The target was Peptidase S24-like, from Fibrobacter: MQKKDDELILSEAIRLVGEGVEVIFPVNGRSMRPFIEGGRDSVLLVKPVDVKPMDIVLARVIGGNYVVHRVLSIEDGCATLMGDGNLQGREICECKQIYAKVTHVVHPNGYKRSLYTPFIQFVQKLWVKFLPLRRYLLKLYRVYIRIRNF

The starting antibody Fv, with heavy (HC) and light (LC) chains each numbered sequentially: VH: QVQLVESGGGVVRPGRSLRLSCAASGFDFYDYDMNWVRQAPGKGLEWVAYIKYDGSEIYYRDSVKGRFTISRDDSKNTLYLQMNSLRTEDTAVYYCAREGDPDYGGFIILNWMDVWGLGTTVTVSS VL: DIVMTQSPLSLSVTPGEPASISCRSSQSVALSNGNSYLDWYLQKPGHSPQLLIYLASNRFSGVPDRFSGSGSGTEYTLKISRVEAEDVGVYYCMQNLEHPYTFGQGTKLEIK

A model of the two together, with the target as the first chain:
């Protein structure tokens, strides 16, 4: 029954965002590490006005999955998406299937970290520019998480 | 490269216990939900148990609930199935199976089982 | 529990000919998001199962394009456009909309 409940919550969030309401939405999975930790963090969803490369979006991709992933490029009405923590794999969606933009990561204590401050944007750009190095950085991140939680 | 290997099967009498292990290699085990699926001799596939990647959700088929315990040890990259009070109808090949998509990000978790182990045989007979 | 019913349970096919396997669920395995939570697996003789199709219609990585899946609601079909000798085995549909996950009875495919 969990998938039916999850679908209802997601559909309502998409509807509210489409009406201009900002929505705090929980995320799962670990594909947006290190910037978003699924199962811990939520994201602040806003109307997807003027979506550009480097934005993080909520989208429905070809294959039917909903993702919270980074836009790498937009061509001919289609976006190419990447999970920051995915070493391989890219997704394609039609731009009309982009339902929200993520502006903040929301921590369990309610603290909101903006993804659009100059420093955080710089770190995000470095991450994307140096994709081959991320497998090592993600390995170190996993060690850090294990040590902190152990 | 990506591999699951089960062990711990054997022949036991009804009412006894066995512990199955599933050793994972070639992928980041702690990121994935895991399942046990069994197949009785000459029969079809039957789902047995599920555990979420963080251990926060566990489900069992009704016929094993209270007798079987699924668990995981991420430090050893190993999935377990503790089978107590075994019955003759538990006789089967037991597979572990990885579910999820490493590219998955979002709210709804996709649950196809993309990597299966080789299976370990459990025989419960008097 | 959602009951999955396959038809036929056994299929004998001349190489190069098409094959079609149906799967019916006792209740819808589709959600209003457009996803049908139904997978197809193949178990070749002496092997463990392998994923063929996920979410009713998506071929898993490495699966030949002669395999296709379709359907919605309670009715689903796996088609093989040209059966090859390597396609021999037992085909299972499975719903993963809700626990307990449930499989069809299996369809044994043989070569004439």
């Amino acid at each position: 029954m969990q998938k039916k409940d999850d679908e209802l919550i997601l559909s309502e969030a998409i509807r509210l965002v489409g009406e201009g309401v900002e929505v705090i939405f929980p995320v799962n999975g670990r594909s947006m590490r290190p910037f978003i930790e699924g199962g811990r963090d939520s994201v602040l969803l806003v109307k997807p006005v003027d979506v550009k490369p480097m934005d993080i979006v909520l989208a429905r991709v070809i294959g039917g999955n909903y993702v919270v992933h980074r836009v790498l490029s937009i061509e001919d009405g289609c976006a190419t998406l990447m999970g920051d923590g995915n070493l391989q794999g890219r997704e394609i969606c039609e731009c009309k299937q982009i339902y929200a933009k993520v502006t903040h990561v929301v921590h369990p204590n309610g603290y909101k970290r903006s993804l659009y401050t100059p420093f955080i944007q710089f770190v995000q750009k470095l991450w994307v520019k140096f994709l081959p190095l991320r497998r090592y950085l993600l390995k170190l991140y996993r060690v850090y998480i294990r040590i902190r939680n152990f | 490269q990506v591999q699951l290997v089960e062990s711990g099967g054997g022949v036991v009498r009804p009412g006894r216990s066995l512990r199955l292990s599933c050793a994972a290699s070639g992928f980041d085990f702690y990121d994935y939900d895991m399942n046990w699926v069994r197949q009785a001799p000459g029969k079809g596939l039957e789902w047995v148990a599920y555990i979420k990647y963080d251990g926060s959700e566990i489900y069992y088929r009704d016929s094993v609930k209270g007798r079987f315990t699924i668990s995981r040890d991420d430090s050893k990259n190993t999935l377990y199935l503790q089978m107590n009070s075994l019955r003759t109808e538990d006789t089967a090949v037991y597979y572990c199976a990885r579910e999820g998509d490493p590219d998955y990000g979002g709210f709804i978790i996709l649950n196809w089982m993309d990597v299966w182990g080789l299976g370990t045989t459990v025989t419960v007979s008097s | 529990d959602i009951v999955m019913t396959q038809s036929p349970l056994s299929l004998s096919v001349t190489p190069g000919e098409p094959a079609s396997i149906s799967c019916r669920s006792s209740q819808s395995v589709a959600l209003s998001n457009g996803n049908s939570y139904l997978d197809w697996y193949l178990q070749k003789p002496g092997h463990s199962p392998q994923l063929l199709i996920y979410l009713a219609s998506n071929r898993f990585s490495g699966v030949p394009d002669r395999f296709s899946g379709s359907g919605s609601g309670t009715e689903y079909t796996l088609k093989i456009s040209r059966v090859e000798a390597e396609d021999v085995g037992v085909y299972y549909c499975m719903q993963n909309l809700e626990h307990p996950y449930t499989f069809g009875q299996g369809t044994k495919l043989e070569i004439k």

All structures and binding effects described here were predicted by computation; none was measured.

## Step 1: HC 30, LC 58

The variant carrying HC Y30S and LC N58I was predicted to bind more weakly than the starting design, which remained the running best. In CDR-H1, HC Y30 had rested against target R142, while LC N58 in CDR-L2 had grazed target G63. Neither replacement held a steady contact, so packing was probably lost without compensation.

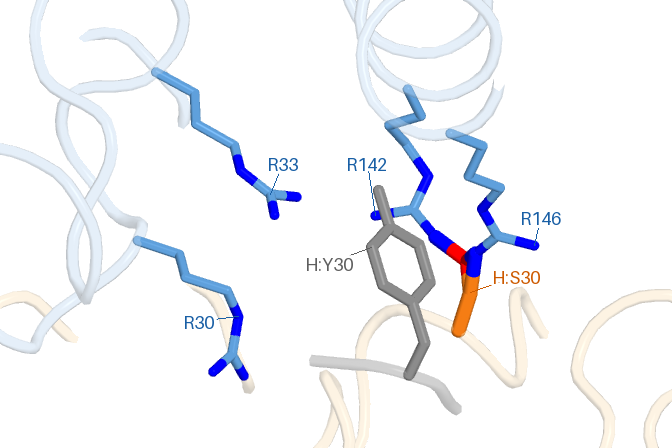
HC Y30S near target R30, R33, R142 and R146, with the old side chain gray, the new one orange and target residues blue. Throughout, dashed lines are the polar contacts of just the one model drawn; only those that persist from model to model count as bonds in the text.

## Step 2: HC 104, 106 and 110

Given HC Y104F, G106D and L110V, all in CDR-H3, predicted binding dropped. HC F104 settled against target N65, but the shorter HC V110 loosened leucine's contact with that same residue. HC D106 only skimmed the target, perhaps leaving its charge without a partner.

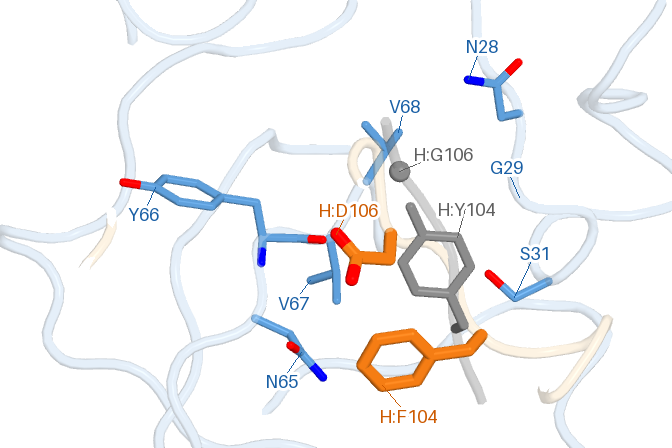
HC Y104F and G106D near target N28, G29, N65 and Y66.

## Step 3: HC 104, LC 98

HC Y104L and LC E98M sent computed binding down against the running best. HC Y104 had brushed the target's N28–S31 loop, and LC E98 in CDR-L3 had lain against target M1. The variant could not be placed reliably, leaving the cause unclear.

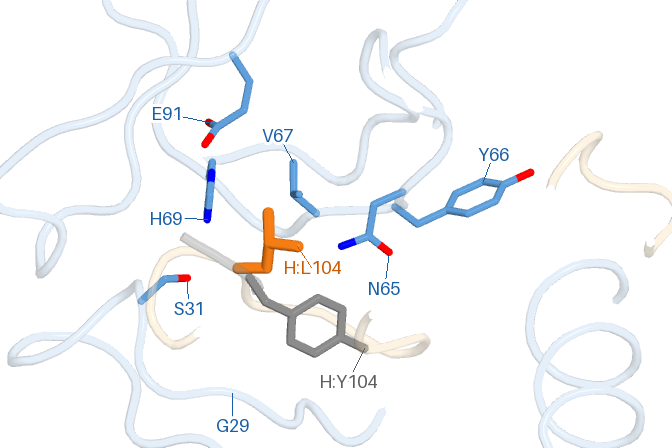
HC Y104L near target S31, N65, V67 and H69.

## Step 4: LC 37 and 96

The binder bearing LC Y37D and N96Y was predicted to engage the target far less tightly than the running best. Both original residues had held target K3, the tyrosine by packing and the asparagine through a backbone hydrogen bond. Disruption around that lysine was plausible, though no dependable structure showed it.

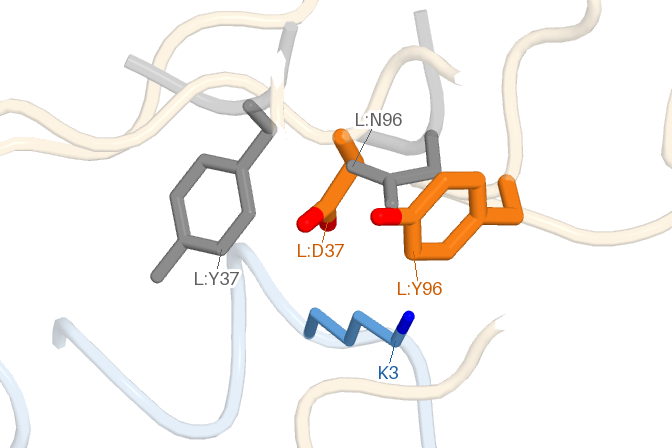
LC Y37D and N96Y near target K3.

## Step 5: HC 106, LC 98

Next came HC G106L and LC E98F, which greatly worsened modelled binding. HC G106 had lightly touched target N28, Y66 and V67, and LC E98 had met target M1. The added bulk may have been hard to accommodate, but the variant's placement was too uncertain to tell.

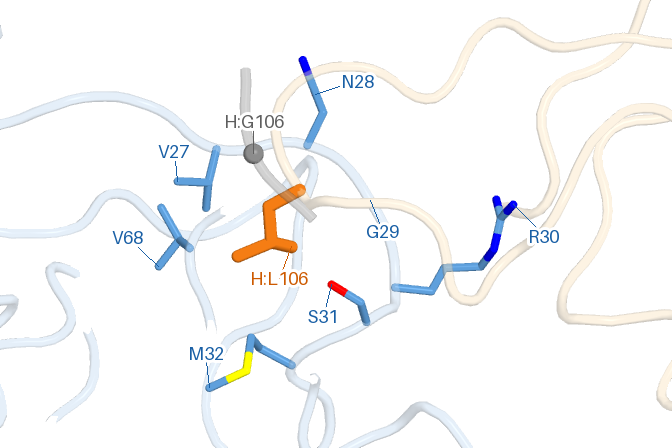
HC G106L near target N28, G29 and V68.

## Step 6: HC 103 and 107

The HC D103N and F107I variant had stronger predicted binding and became the running best. HC residue 103, now neutral, moved its packing and backbone hydrogen bond from target N86 to S31. HC I107 kept phenylalanine's contacts with target L10 and F25, gave up D6, P26 and N28, and reached V68. A branched aliphatic side chain may have suited this hydrophobic patch, although neither substitution was tested alone.

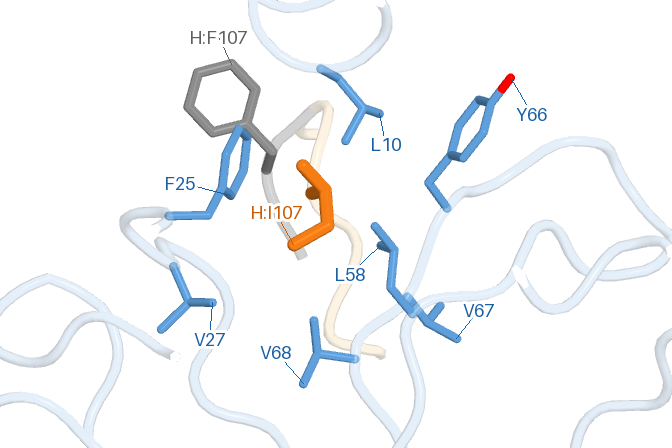
HC F107I near target L10, F25 and V68.

## Step 7: HC 30 and 113, LC 58

With HC Y30R, HC M113I and LC N58I, expected binding fell sharply. HC Y30 had lain against target R142 and R146; arginine kept only R146, probably meeting repulsion from like charges. HC residue 113 had no steady contact in either form, and LC I58 lost a faint touch on target G63. The hydrogen bond from LC N35 to target R60 also disappeared.

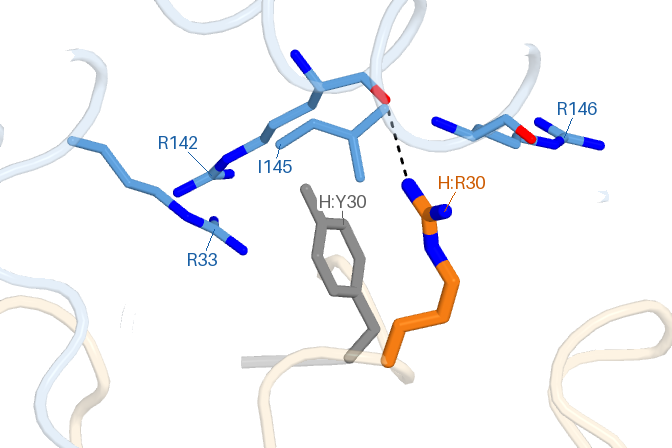
HC Y30R near target R33, R142 and R146.

## Step 8: HC 31, 107 and 110

HC D31A, I107F and L110P took computed binding far below that of the running best. No trustworthy complex emerged. However, alanine removed the carboxylate that had bridged target R30 and R33, phenylalanine returned a ring to the hydrophobic contact, and proline replaced the leucine against target N65, possibly distorting CDR-H3.

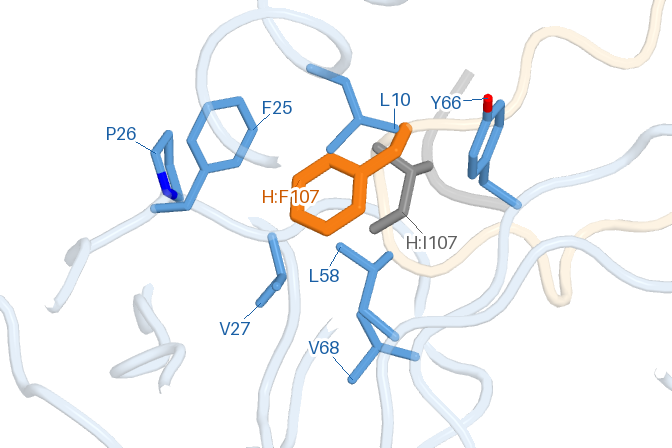
HC I107F near target L10, F25, L58 and V68.

## Step 9: HC 53, LC 35

The binder bearing HC Y53F and LC N35S was modelled as binding about as tightly as the running best, which was retained. HC F53 in CDR-H2 still leaned on target R30, suggesting that the hydroxyl was dispensable. LC S35 lost asparagine's hydrogen bonds to target R60 and G64, with no evident net cost to the pair.

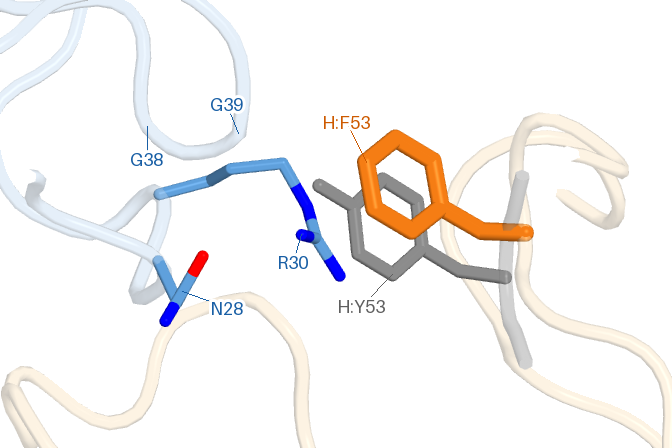
HC Y53F near target R30, G38 and G39.

## Step 10: HC 28 and 107, LC 31

HC D28H, HC I107F and LC L31Y followed, and greatly worsened predicted binding. HC D28 had formed a salt bridge with target R142, HC I107 had occupied the hydrophobic patch, and LC L31 had lain along target K3, K4 and E7. Without a reliable structure, the loss could not be traced to any one site.

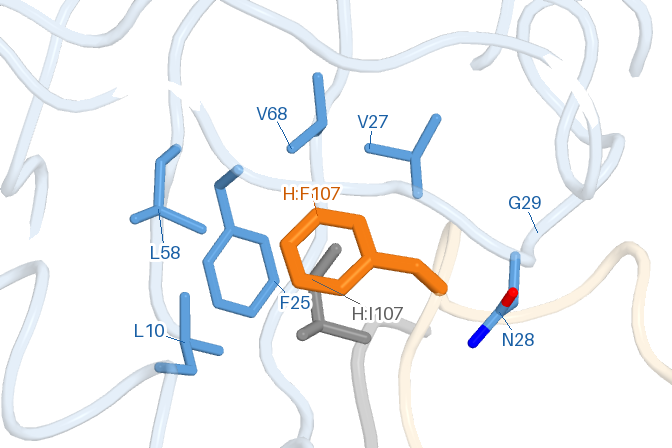
HC I107F near target L10, F25, N28 and V68.

## Step 11: HC 53, LC 31 and 32

For the variant with HC Y53W, LC L31Y and LC S32H, computed binding was weaker than for the running best. The larger rings reached further, HC W53 to target G39 and LC Y31 to target L8. LC H32, however, lost serine's hydrogen bonds to target E7, and HC N103 let go of target S31. These losses may have outweighed the added packing.

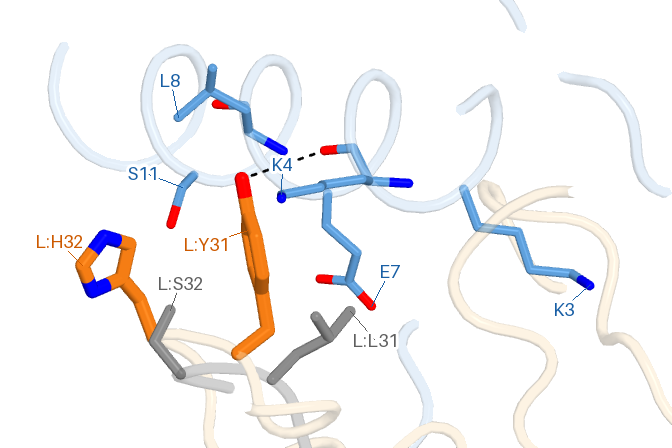
LC L31Y and S32H near target K4, E7, L8 and S11.

## Step 12: HC 103, LC 37 and 58

Given HC N103D, LC Y37R and LC N58I, modelled binding declined. HC D103 returned from target S31 to N86, LC R37 exchanged packing against target K3 for a salt bridge with E7, and LC I58 settled onto target G63. These apparently reasonable contacts did not explain the decline.

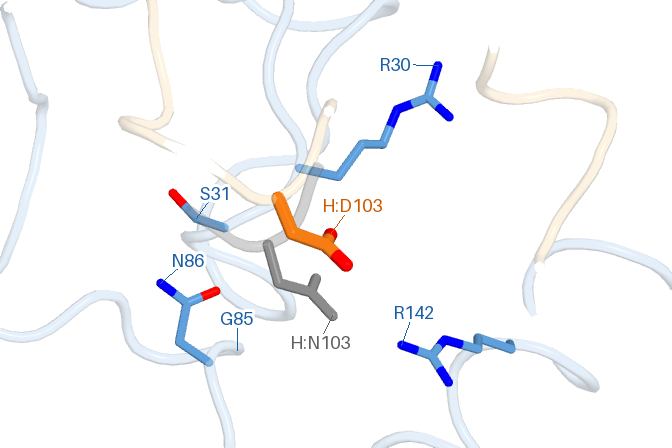
HC N103D near target R30, S31 and N86.

## Step 13: HC 30, 33 and 59

HC Y30D, D33E and Y59L moved predicted binding up, giving a new running best. HC D30 traded aromatic packing for a salt bridge with target R146. HC E33, a methylene longer than the unengaged aspartate, reached target R30 to form another. HC L59 gave up a hydrogen bond to target Q2, a loss that the charge pairing plausibly outweighed.

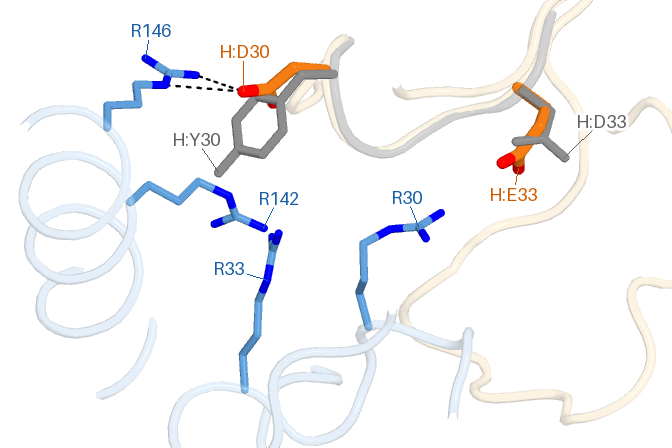
HC Y30D and D33E near target R30, R33, R142 and R146.

## Step 14: HC 105 and 111

The binder bearing HC G105L and N111I was expected to engage the target far less tightly than the running best. Where glycine had made only glancing contact, HC L105 pressed against target V27–G29, M32, I36 and V68 and added backbone hydrogen bonds. Meanwhile HC I111 lost the hydrogen bond to target K3, HC I107 left target Y66, and LC N58 left target G63. Fitting the leucine may have displaced other parts of the interface.

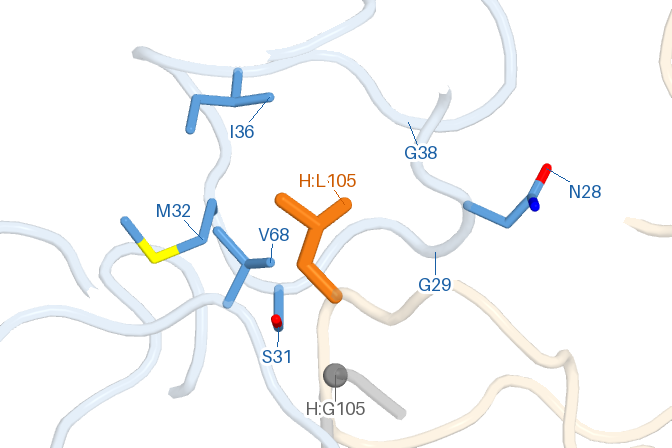
HC G105L near target G29, M32, I36 and V68.

## Step 15: HC 31 and 110

Then came HC D31E and L110Y, which worsened computed binding. HC E31 kept the salt bridges to target R33 and R142 and added one to R30, while HC Y110 stayed against target N65. These local contacts offered no explanation, although HC N111 again lost its hydrogen bond to target K3.

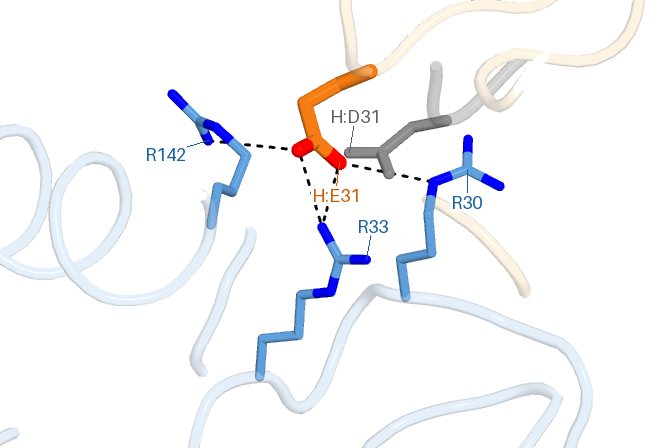
HC D31E near target R30, R33 and R142.

## Step 16: HC 105 and 109

The HC G105D and I109Q variant was predicted to bind more strongly than the running best, and replaced it. Unlike the loosely engaged glycine, HC D105 rested on target G29 and formed a salt bridge with R30. HC Q109 lost isoleucine's backbone hydrogen bond to target K3, although LC L97 gained packing there. The new charge pair was the likelier contributor, but was not tested separately.

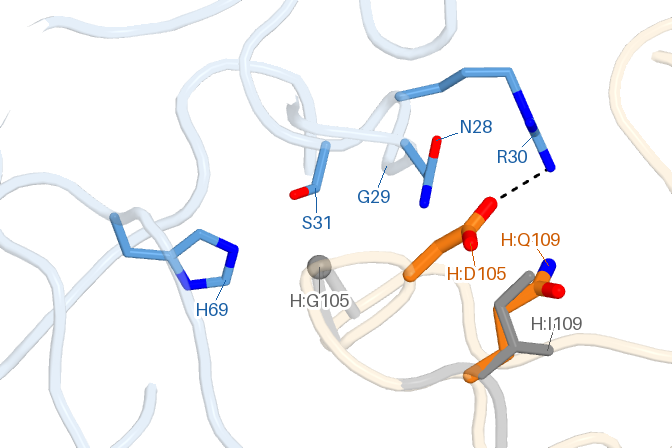
HC G105D and I109Q near target N28, G29, R30 and S31.

## The resulting design

The best design carried HC Y30D, D33E, Y59L, D103N, G105D, F107I and I109Q, with the LC unchanged. Its predicted binding was far better than that of the starting design, and its interface was modelled with moderate confidence.

Its sequence was: VH: QVQLVESGGGVVRPGRSLRLSCAASGFDFDDYEMNWVRQAPGKGLEWVAYIKYDGSEILYRDSVKGRFTISRDDSKNTLYLQMNSLRTEDTAVYYCAREGDPNYDGIIQLNWMDVWGLGTTVTVSS VL: DIVMTQSPLSLSVTPGEPASISCRSSQSVALSNGNSYLDWYLQKPGHSPQLLIYLASNRFSGVPDRFSGSGSGTEYTLKISRVEAEDVGVYYCMQNLEHPYTFGQGTKLEIK

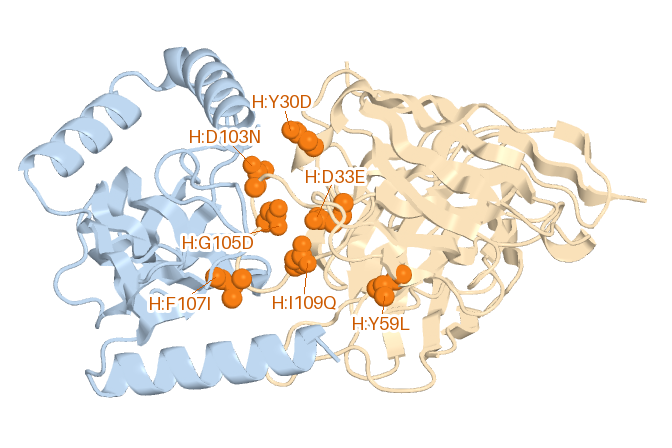
The final complex, with the target pale blue, the binder pale orange and side chains that differ from the start as orange spheres.

## What the predictions favored

The predictions favored acidic side chains facing the target's arginines: HC D28, D30 and D31 toward target R33, R142 and R146, and HC E33 and D105 toward target R30, which also supported the ring of HC Y53. In CDR-H3 they favored aliphatic HC I107 on target L10, F25 and V68, and neutral HC N103, which finally lay against target N86. Aromatic HC Y104 and aliphatic HC L110 covered target N65.

On the target's N-terminal helix, the favored design kept packing from HC I108, LC L31 and LC Y37. It also kept hydrogen bonds from LC S32 and N33 to target E7, and from HC N111 and LC N96 to target K3.

Because substitutions always came in groups, the warnings for single positions remained inferences. The predictions disfavored variants with serine or arginine at HC 30, no acid at HC 28 or 31, leucine at HC 105, replacements of HC Y104, G106 or L110, or larger rings at LC 31 and 32. Added contacts alone did not ensure better predicted binding, particularly when existing hydrogen bonds were lost along the way.